Target, rubrerythrin: MALEMDFSRLDGQDALDIAIVIEDEAQVAYEHLADWVAGDGNTEAAEFFKRMAVREKRHKEEITARRAELFGDSPPRYDDAAPWEAEVPDYEALGRKVSLEEAFNVAMGAETRAHDFYAGALEYIEEPKIAELFDWLRKAELEHQRMLTEEMEQHLG

Starting antibody Fv (each chain numbered sequentially; H: marks heavy, L: light, and target residues have no prefix): VH: QVQLVQSGSELKKPGASVKVSCKASGYLSDDDVINWVRQAPGQGLEWMGWIEVDDGYPTYAQGFTGRFVFSLDTSVSTAYLQISSLKAEDTAVYYCARSGDPDVFDDESDDYFAVWGQGTTVTVSS VL: DIQMTQSPSTLSASVGDRVTITCRASQSISNWLAWYQQKPGKAPKLLIYKASSLQSGVPSRFSGSGSGTEFTLTISSLQPDDFATYYCQQDYISPYTFGQGTKLEIK

A model of the two together, with the target as the first chain:
Amino acid sequence: MALEMDFSRLDGQDALDIAIVIEDEAQVAYEHLADWVAGDGNTEAAEFFKRMAVREKRHKEEITARRAELFGDSPPRYDDAAPWEAEVPDYEALGRKVSLEEAFNVAMGAETRAHDFYAGALEYIEEPKIAELFDWLRKAELEHQRMLTEEMEQHLG
Amino acid sequence: QVQLVQSGSELKKPGASVKVSCKASGYLSDDDVINWVRQAPGQGLEWMGWIEVDDGYPTYAQGFTGRFVFSLDTSVSTAYLQISSLKAEDTAVYYCARSGDPDVFDDESDDYFAVWGQGTTVTVSS
Amino acid sequence: DIQMTQSPSTLSASVGDRVTITCRASQSISNWLAWYQQKPGKAPKLLIYKASSLQSGVPSRFSGSGSGTEFTLTISSLQPDDFATYYCQQDYISPYTFGQGTKLEIK
């Protein structure tokens, strides 16, 4: 599923607010995936997903700090982040018993959506402090995709 | 400034193993990674991968996912490269280099390879 | 993997010359490119990071430019100390590949 956004209408505050939602949902997804695969006895995969959740939480904290620096307490203009939110996996459906392959595919989808948002937004962001942050996030999410690929190969062969 | 000091040159026979050390003169920050770079005689530089200081998670470039093992001992601020089942084509200078963790946004430090060890020559000869 | 191709492979120049070395990436790497100098028997030395930023302690005769797929390292007035091999490296996505190197020979 590809992320489809109109980046040409994106301003700096909205970009940061969407990014916070993306990273929060990635953190939550990894926490759920860790619990579900641990329930199937996949302890090493669970620990990997827990580490990834911590990494996404760190991203959210960095974006939140930059948002506060540039825009203070200015209220979000998107009360519901749905317009820029990627199509998010149905986490209740993931509450069913999840195969290890399904877990890694869900995680890869989340990383791909995050990367595509940051890469796409960079062409339209004028504020240098936001562009710098998004270029860093773009790279970090590509590294996460590579980590997932290598971890999948170790577990799924 | 952190300095990286590597162990001395090694002469080995095919089939043996070698363990190259890379000791930081200061502490290794949780925000750092240690990269390994190979340079065969008369050849260019080849990134082998890195190990993350915060959790010891290794990442290997393609071609280095078998006989090459990165490890870390934070109690002595030392990273290690172990090469098993040595082959003649493993003859090279092996460098370590410090950079920043890509998951850490760092306004104040370089994420590029500004700090290198002096290199360790490993020679594999019958 | 992103391939980094340097040209020329060998370059001969005289002291005082302006020298350029080109690095091409097989896909866009934005400005995530570094340049290194390596002298025989020594570790590489970082010269330029983020395509155009001069590393501390590096002489100002070195400069970098470019973005996307095409990058250049320029030495504005070649000095005898600049005899070395030069490498570019992309830091956009792992593996963080190097160019094959450009050997600069000073006549």

All structures and binding outcomes here were predicted by computation, and none was measured.

## Step 1

H:T59→V with H:D101→P gave a large predicted loss against the starting design. H:T59 in CDR-H2 had only grazed R146 and E150, as H:D101 in CDR-H3 had R55. The variant could not be placed reliably on the target. Proline may have distorted CDR-H3, but the two replacements were not separated.

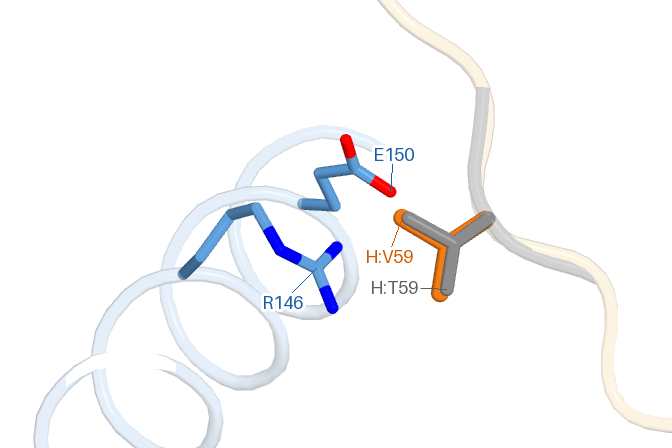
H:T59→V near R146 and E150, with the variant laid onto the earlier pose, the old side chain gray, the new one orange and target residues blue. The close-ups each come from a single predicted structure, whose polar contacts are dashed; the discussion ignores those that don't recur across predictions.

## Step 2

H:D103→T left predicted binding about unchanged and was not kept. This CDR-H3 aspartate had formed a salt bridge with R55 and hydrogen bonds to the target histidines H59 and H144. Threonine hydrogen-bonded to R55, reached both histidines through backbone hydrogen bonds and added packing against E143 and M147. These contacts, with a new H:D31 salt bridge to R58, may have offset the missing charge.

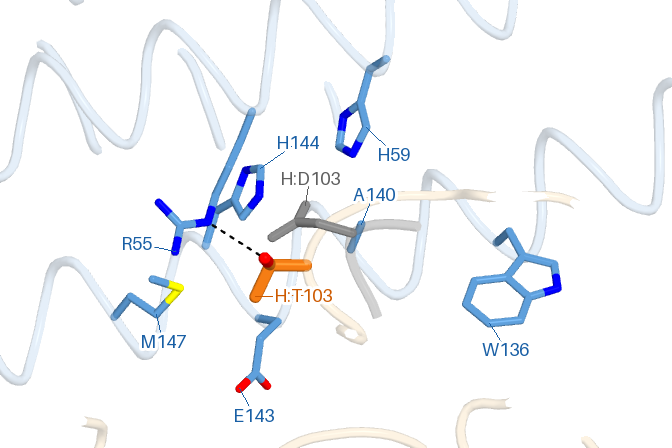
H:D103→T among R55, H59, E143, H144 and M147.

## Step 3

A predicted loss followed H:D107→F with L:Y96→M. In CDR-H3, phenylalanine traded a salt bridge with R66 for packing against E62, L133 and W136. In CDR-L3, methionine kept neither the tyrosine's packing against K139 nor its hydrogen bond to E143. The binder shifted, and the added packing apparently did not cover these losses.

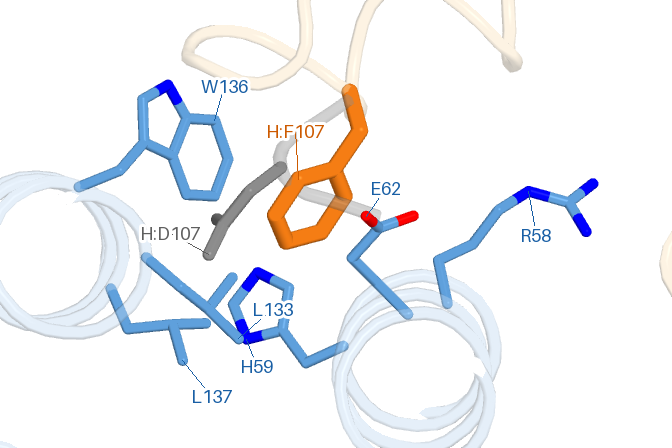
H:D107→F near E62, L133 and W136, with the old binder laid onto the new pose.

## Step 4

Together, H:F105→Y, L:I93→T and L:S94→D produced a large predicted loss. The CDR-H3 tyrosine retained most of the ring's packing and added hydrogen bonds to R66 and E132. In CDR-L3, threonine nearly lost contact with L142. Aspartate formed a salt bridge with R146 but put a negative charge beside E143, formerly serine's hydrogen-bond partner. That repulsion was one plausible cause.

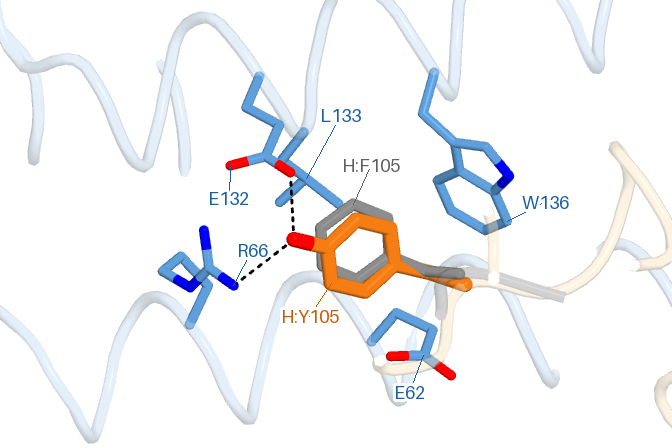
H:F105→Y among E62, R66, E132, L133 and W136.

## Step 5

L:Y92→R alone brought a large predicted loss. The CDR-L3 tyrosine had rested against R138, and with arginine no dependable binding arrangement emerged. A positive side chain probably suited the neighbourhood of R138 and K139 poorly.

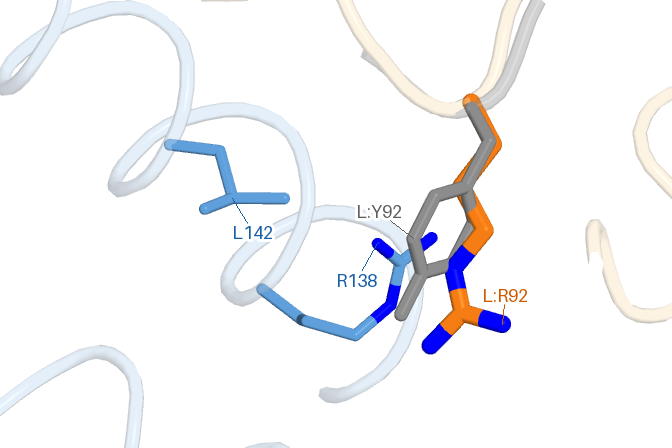
L:Y92→R near R138 and L142.

## Step 6

H:V104→K with L:S30→Y gave a predicted gain and became the best design so far. In CDR-L1, serine had only skimmed D135, whereas tyrosine packed against R138, and L:Y92 moved its packing from R138 to K139. In CDR-H3, valine had lightly touched R58 and W136, while lysine lay along R58 despite their like charges. Both longer side chains may have filled gaps, though neither was tested alone.

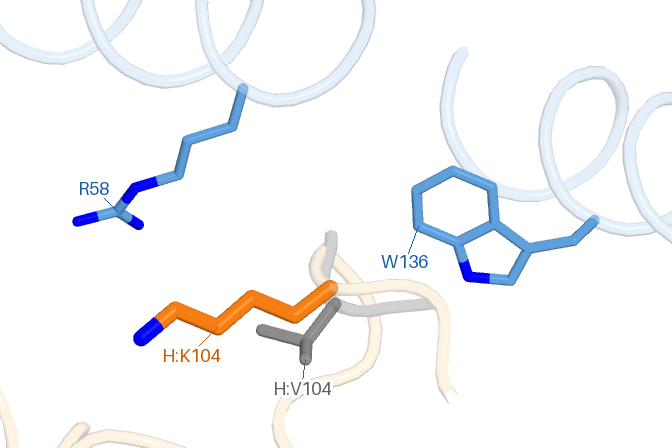
H:V104→K beside R58 and W136.

## Step 7

H:F105→N caused a large predicted loss. Phenylalanine had packed against E62, E132, L133 and W136. With asparagine the binder sat differently, and this position made only a backbone hydrogen bond to R55. The ring appeared to anchor CDR-H3 in a way a small polar group could not.

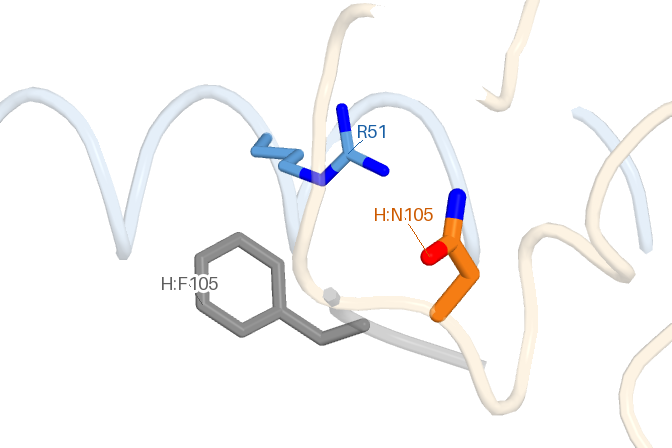
H:F105→N near R51, with the old binder laid onto the new pose.

## Step 8

The result of H:D103→H was a predicted loss. Histidine hydrogen-bonded to R55 and H144, but the R55 salt bridge and the bond to H59 disappeared, as did the backbone bond from H:P102 to W136. Since uncharged threonine had been tolerated, the ring's bulk or the missing H59 bond seemed a likelier cause than charge alone.

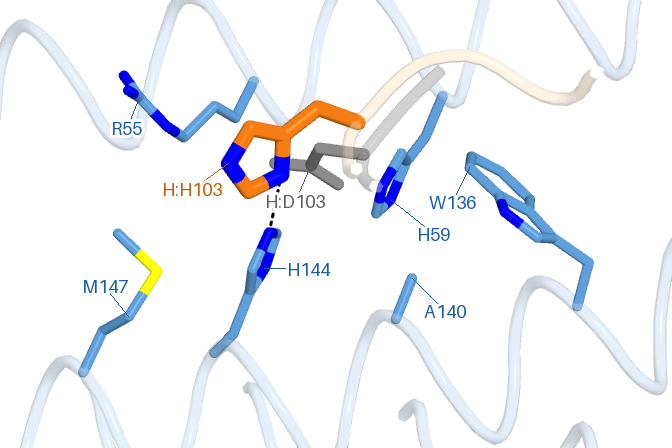
H:D103→H among R55, H59, H144 and M147.

## Step 9

H:D111→Y yielded a predicted gain and was carried forward. This CDR-H3 aspartate had made no lasting target contact, while tyrosine both packed against W136 and hydrogen-bonded to it. An aromatic ring with a polar tip seemed well matched to the tryptophan.

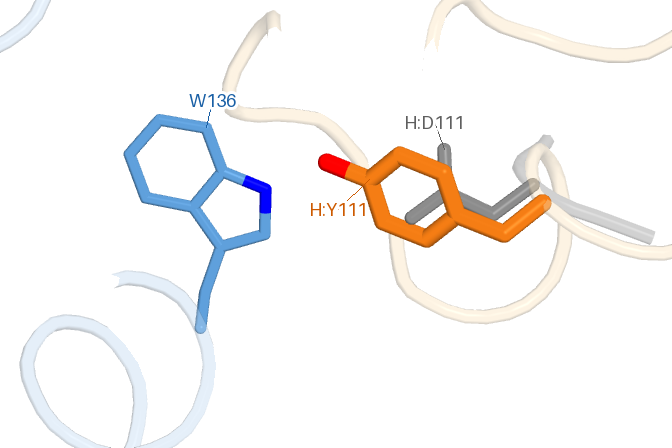
H:D111→Y beside W136.

## Step 10

H:Y111→P led to a predicted loss. Proline gave up the packing and hydrogen bond with W136 and only brushed K139. New contacts elsewhere, including an H:D55 salt bridge to R55, did not make up the difference, which supported a direct role for the tyrosine.

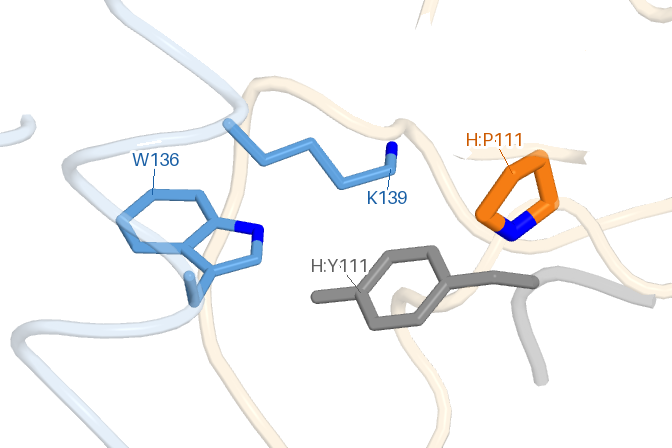
H:Y111→P near W136 and K139.

## Step 11

A large predicted loss came with H:D103→E and H:F105→L. Glutamate kept the hydrogen bonds to H59 and H144 but lost the salt bridges that aspartate made to R55 and R58 in the best design so far. Leucine no longer packed against E132, and H:Y111 lost its hydrogen bond to W136. Preserving charge and hydrophobicity was apparently not enough when length and shape changed.

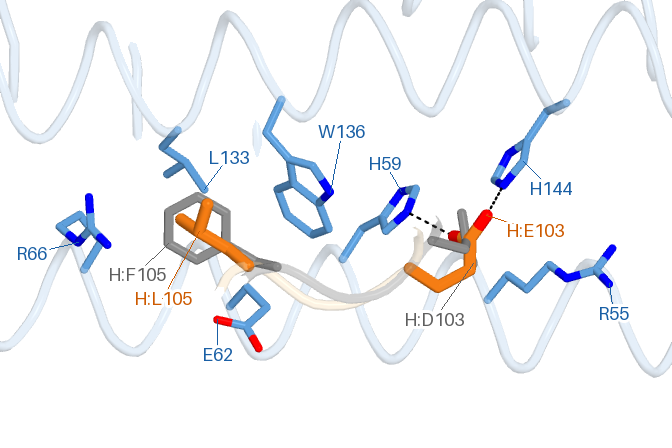
H:D103→E and H:F105→L among R55, H59, E62, L133, W136 and H144.

## Step 12

Combining H:D55→Q, H:K104→E and L:Y92→W gave a large predicted loss. Locally, each looked useful: glutamine in CDR-H2 packed against R51, glutamate formed a salt bridge with R58, and tryptophan added packing against R138. However, the binder shifted, H:D103 lost its own salt bridge to R58, and L:S94 lost its hydrogen bond to R146. The new contacts may have come at the expense of the overall fit.

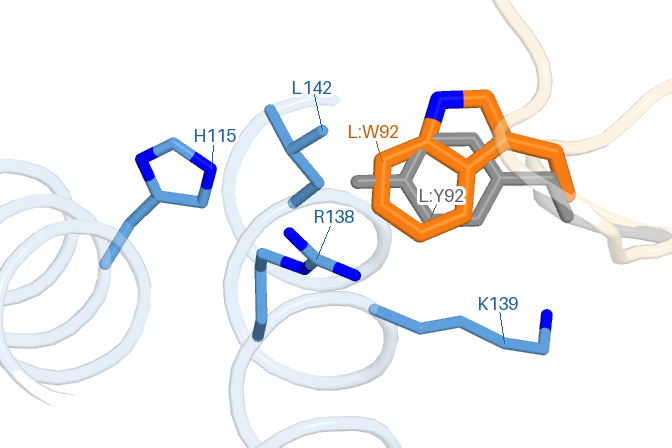
L:Y92→W near H115, R138, K139 and L142.

## Step 13

H:Y57→F, H:F105→Y and L:Y30→G amounted to a predicted loss. H:F57 in CDR-H2 still packed against R51, but H:Y105 lost packing with E132, and glycine gave up the contact with R138. Although L:Y92 moved back to R138, it left K139 to do so. Removing the CDR-L1 ring may have contributed, but its effect was not isolated.

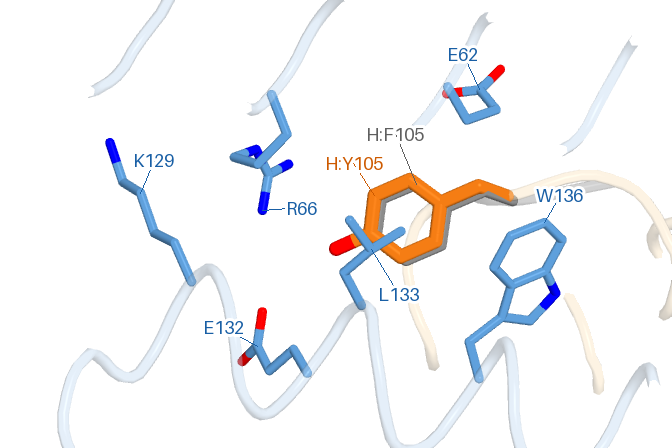
H:F105→Y near E62, R66, E132, L133 and W136.

## Step 14

H:D101→N made no appreciable difference to predicted binding and was not adopted. Neither residue held a steady target contact, which suggested that this charge in CDR-H3 mattered little.

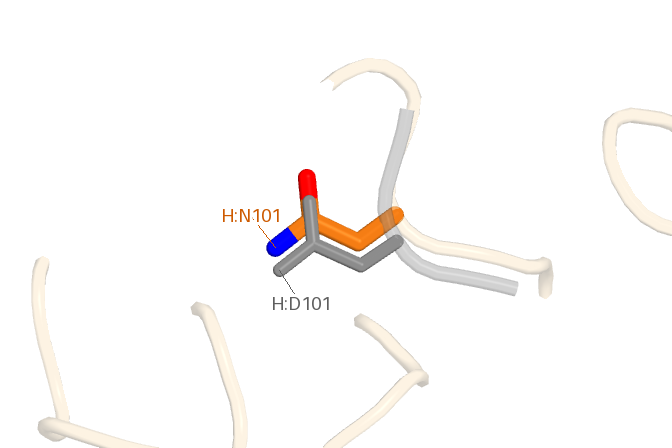
H:D101→N, with no target residue close enough to draw.

## Step 15

With H:D103→P, L:K50→V and L:I93→V came a large predicted loss. No reliable complex was found. The replacements removed the aspartate that engaged R55, R58, H59 and H144, the CDR-L2 lysine that paired with D135, and the isoleucine that lay against L142 and R146. Lost polar contacts or a proline-constrained loop could have been responsible.

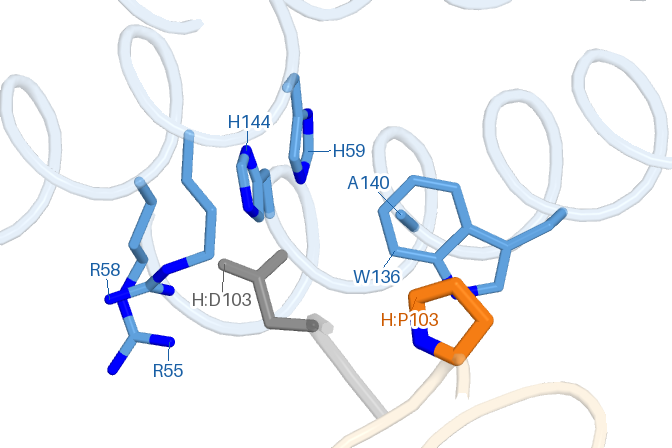
H:D103→P among R55, R58, H59 and H144, with the variant laid onto the earlier pose.

## Step 16

H:D55→S, H:E108→K and L:P95→G resulted in a large predicted loss. Serine dropped a faint contact with R51, lysine in CDR-H3 removed a negative charge near E132 without gaining a partner, and glycine in CDR-L3 grazed R146 as proline had. These contacts did not explain the size of the loss, though glycine may have loosened its loop.

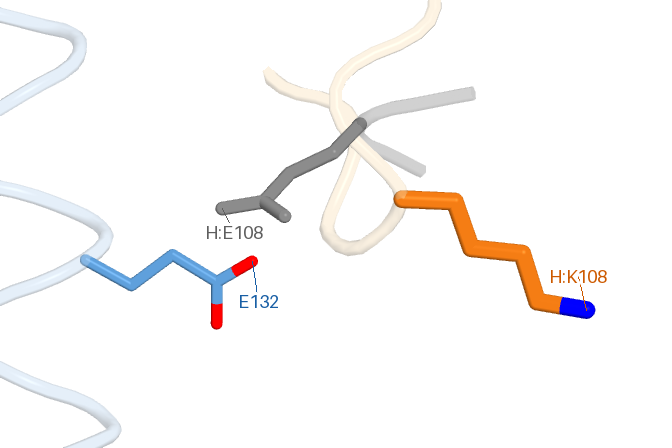
H:E108→K near E132.

## Step 17

H:P58→T, H:F113→M and L:D91→N delivered a predicted gain and were kept. The heavy-chain positions, in CDR-H2 and CDR-H3, had no persistent target contact before or after, and L:N91 in CDR-L3 retained the backbone hydrogen bond to K139. Elsewhere, H:D55 gained a salt bridge with R55 and H:Y57 packed against F48. The benefit was probably indirect, through loop positioning, and could not be assigned to one replacement.

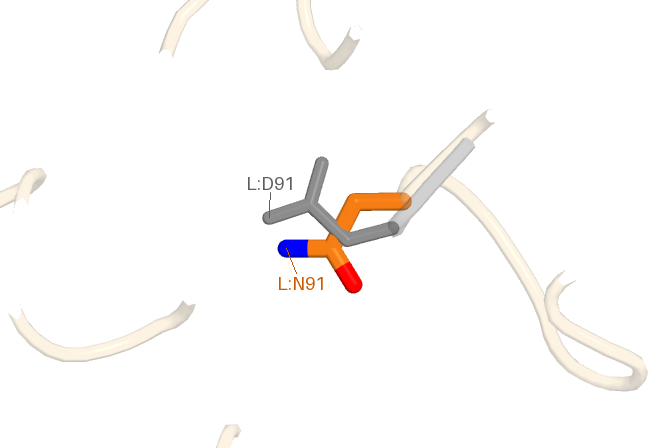
L:D91→N, with no target residue near enough to show.

## Final design

The design from step 17 was the best overall, with a large predicted gain over the start and a confidently modelled interface. It carried H:P58→T, H:V104→K, H:D111→Y, H:F113→M, L:S30→Y and L:D91→N.

Final sequence: VH: QVQLVQSGSELKKPGASVKVSCKASGYLSDDDVINWVRQAPGQGLEWMGWIEVDDGYTTYAQGFTGRFVFSLDTSVSTAYLQISSLKAEDTAVYYCARSGDPDKFDDESDYYMAVWGQGTTVTVSS VL: DIQMTQSPSTLSASVGDRVTITCRASQSIYNWLAWYQQKPGKAPKLLIYKASSLQSGVPSRFSGSGSGTEFTLTISSLQPDDFATYYCQQNYISPYTFGQGTKLEIK

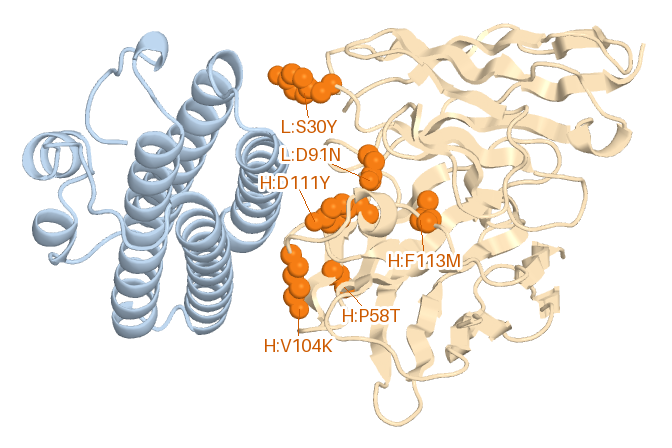
The whole final complex, with the target pale blue, the binder pale orange and side chains that differ from the start as orange spheres.

On this helical surface, the predictions favored a short polar side chain at H:103, either aspartate or threonine, engaging R55, H59 and H144. They also favored aromatic packing around W136, from phenylalanine at H:105 and tyrosine at H:111. Single replacements supported these three preferences. In the final model, acidic H:E52, H:D54 and H:D55 met the cluster of R51, R55 and R58, while H:Y57 covered F48 and M147.

On the light chain, where most evidence came from combined replacements, the favored arrangement placed aromatic L:Y30, L:W32 and L:Y92 against R138 or K139, and positive L:K50 opposite D135. Hydrophobic L:I93 covered L142, and the hydroxyl-bearing L:S94 and L:Y96 hydrogen-bonded to E143.

The predictions argued against histidine at H:103, asparagine at H:105, proline at H:111 and arginine at L:92. Less directly, they disfavored other new prolines in CDR-H3, glycine at L:30 or L:95, an acid beside E143, and added contacts that came with a shift in the binder's position.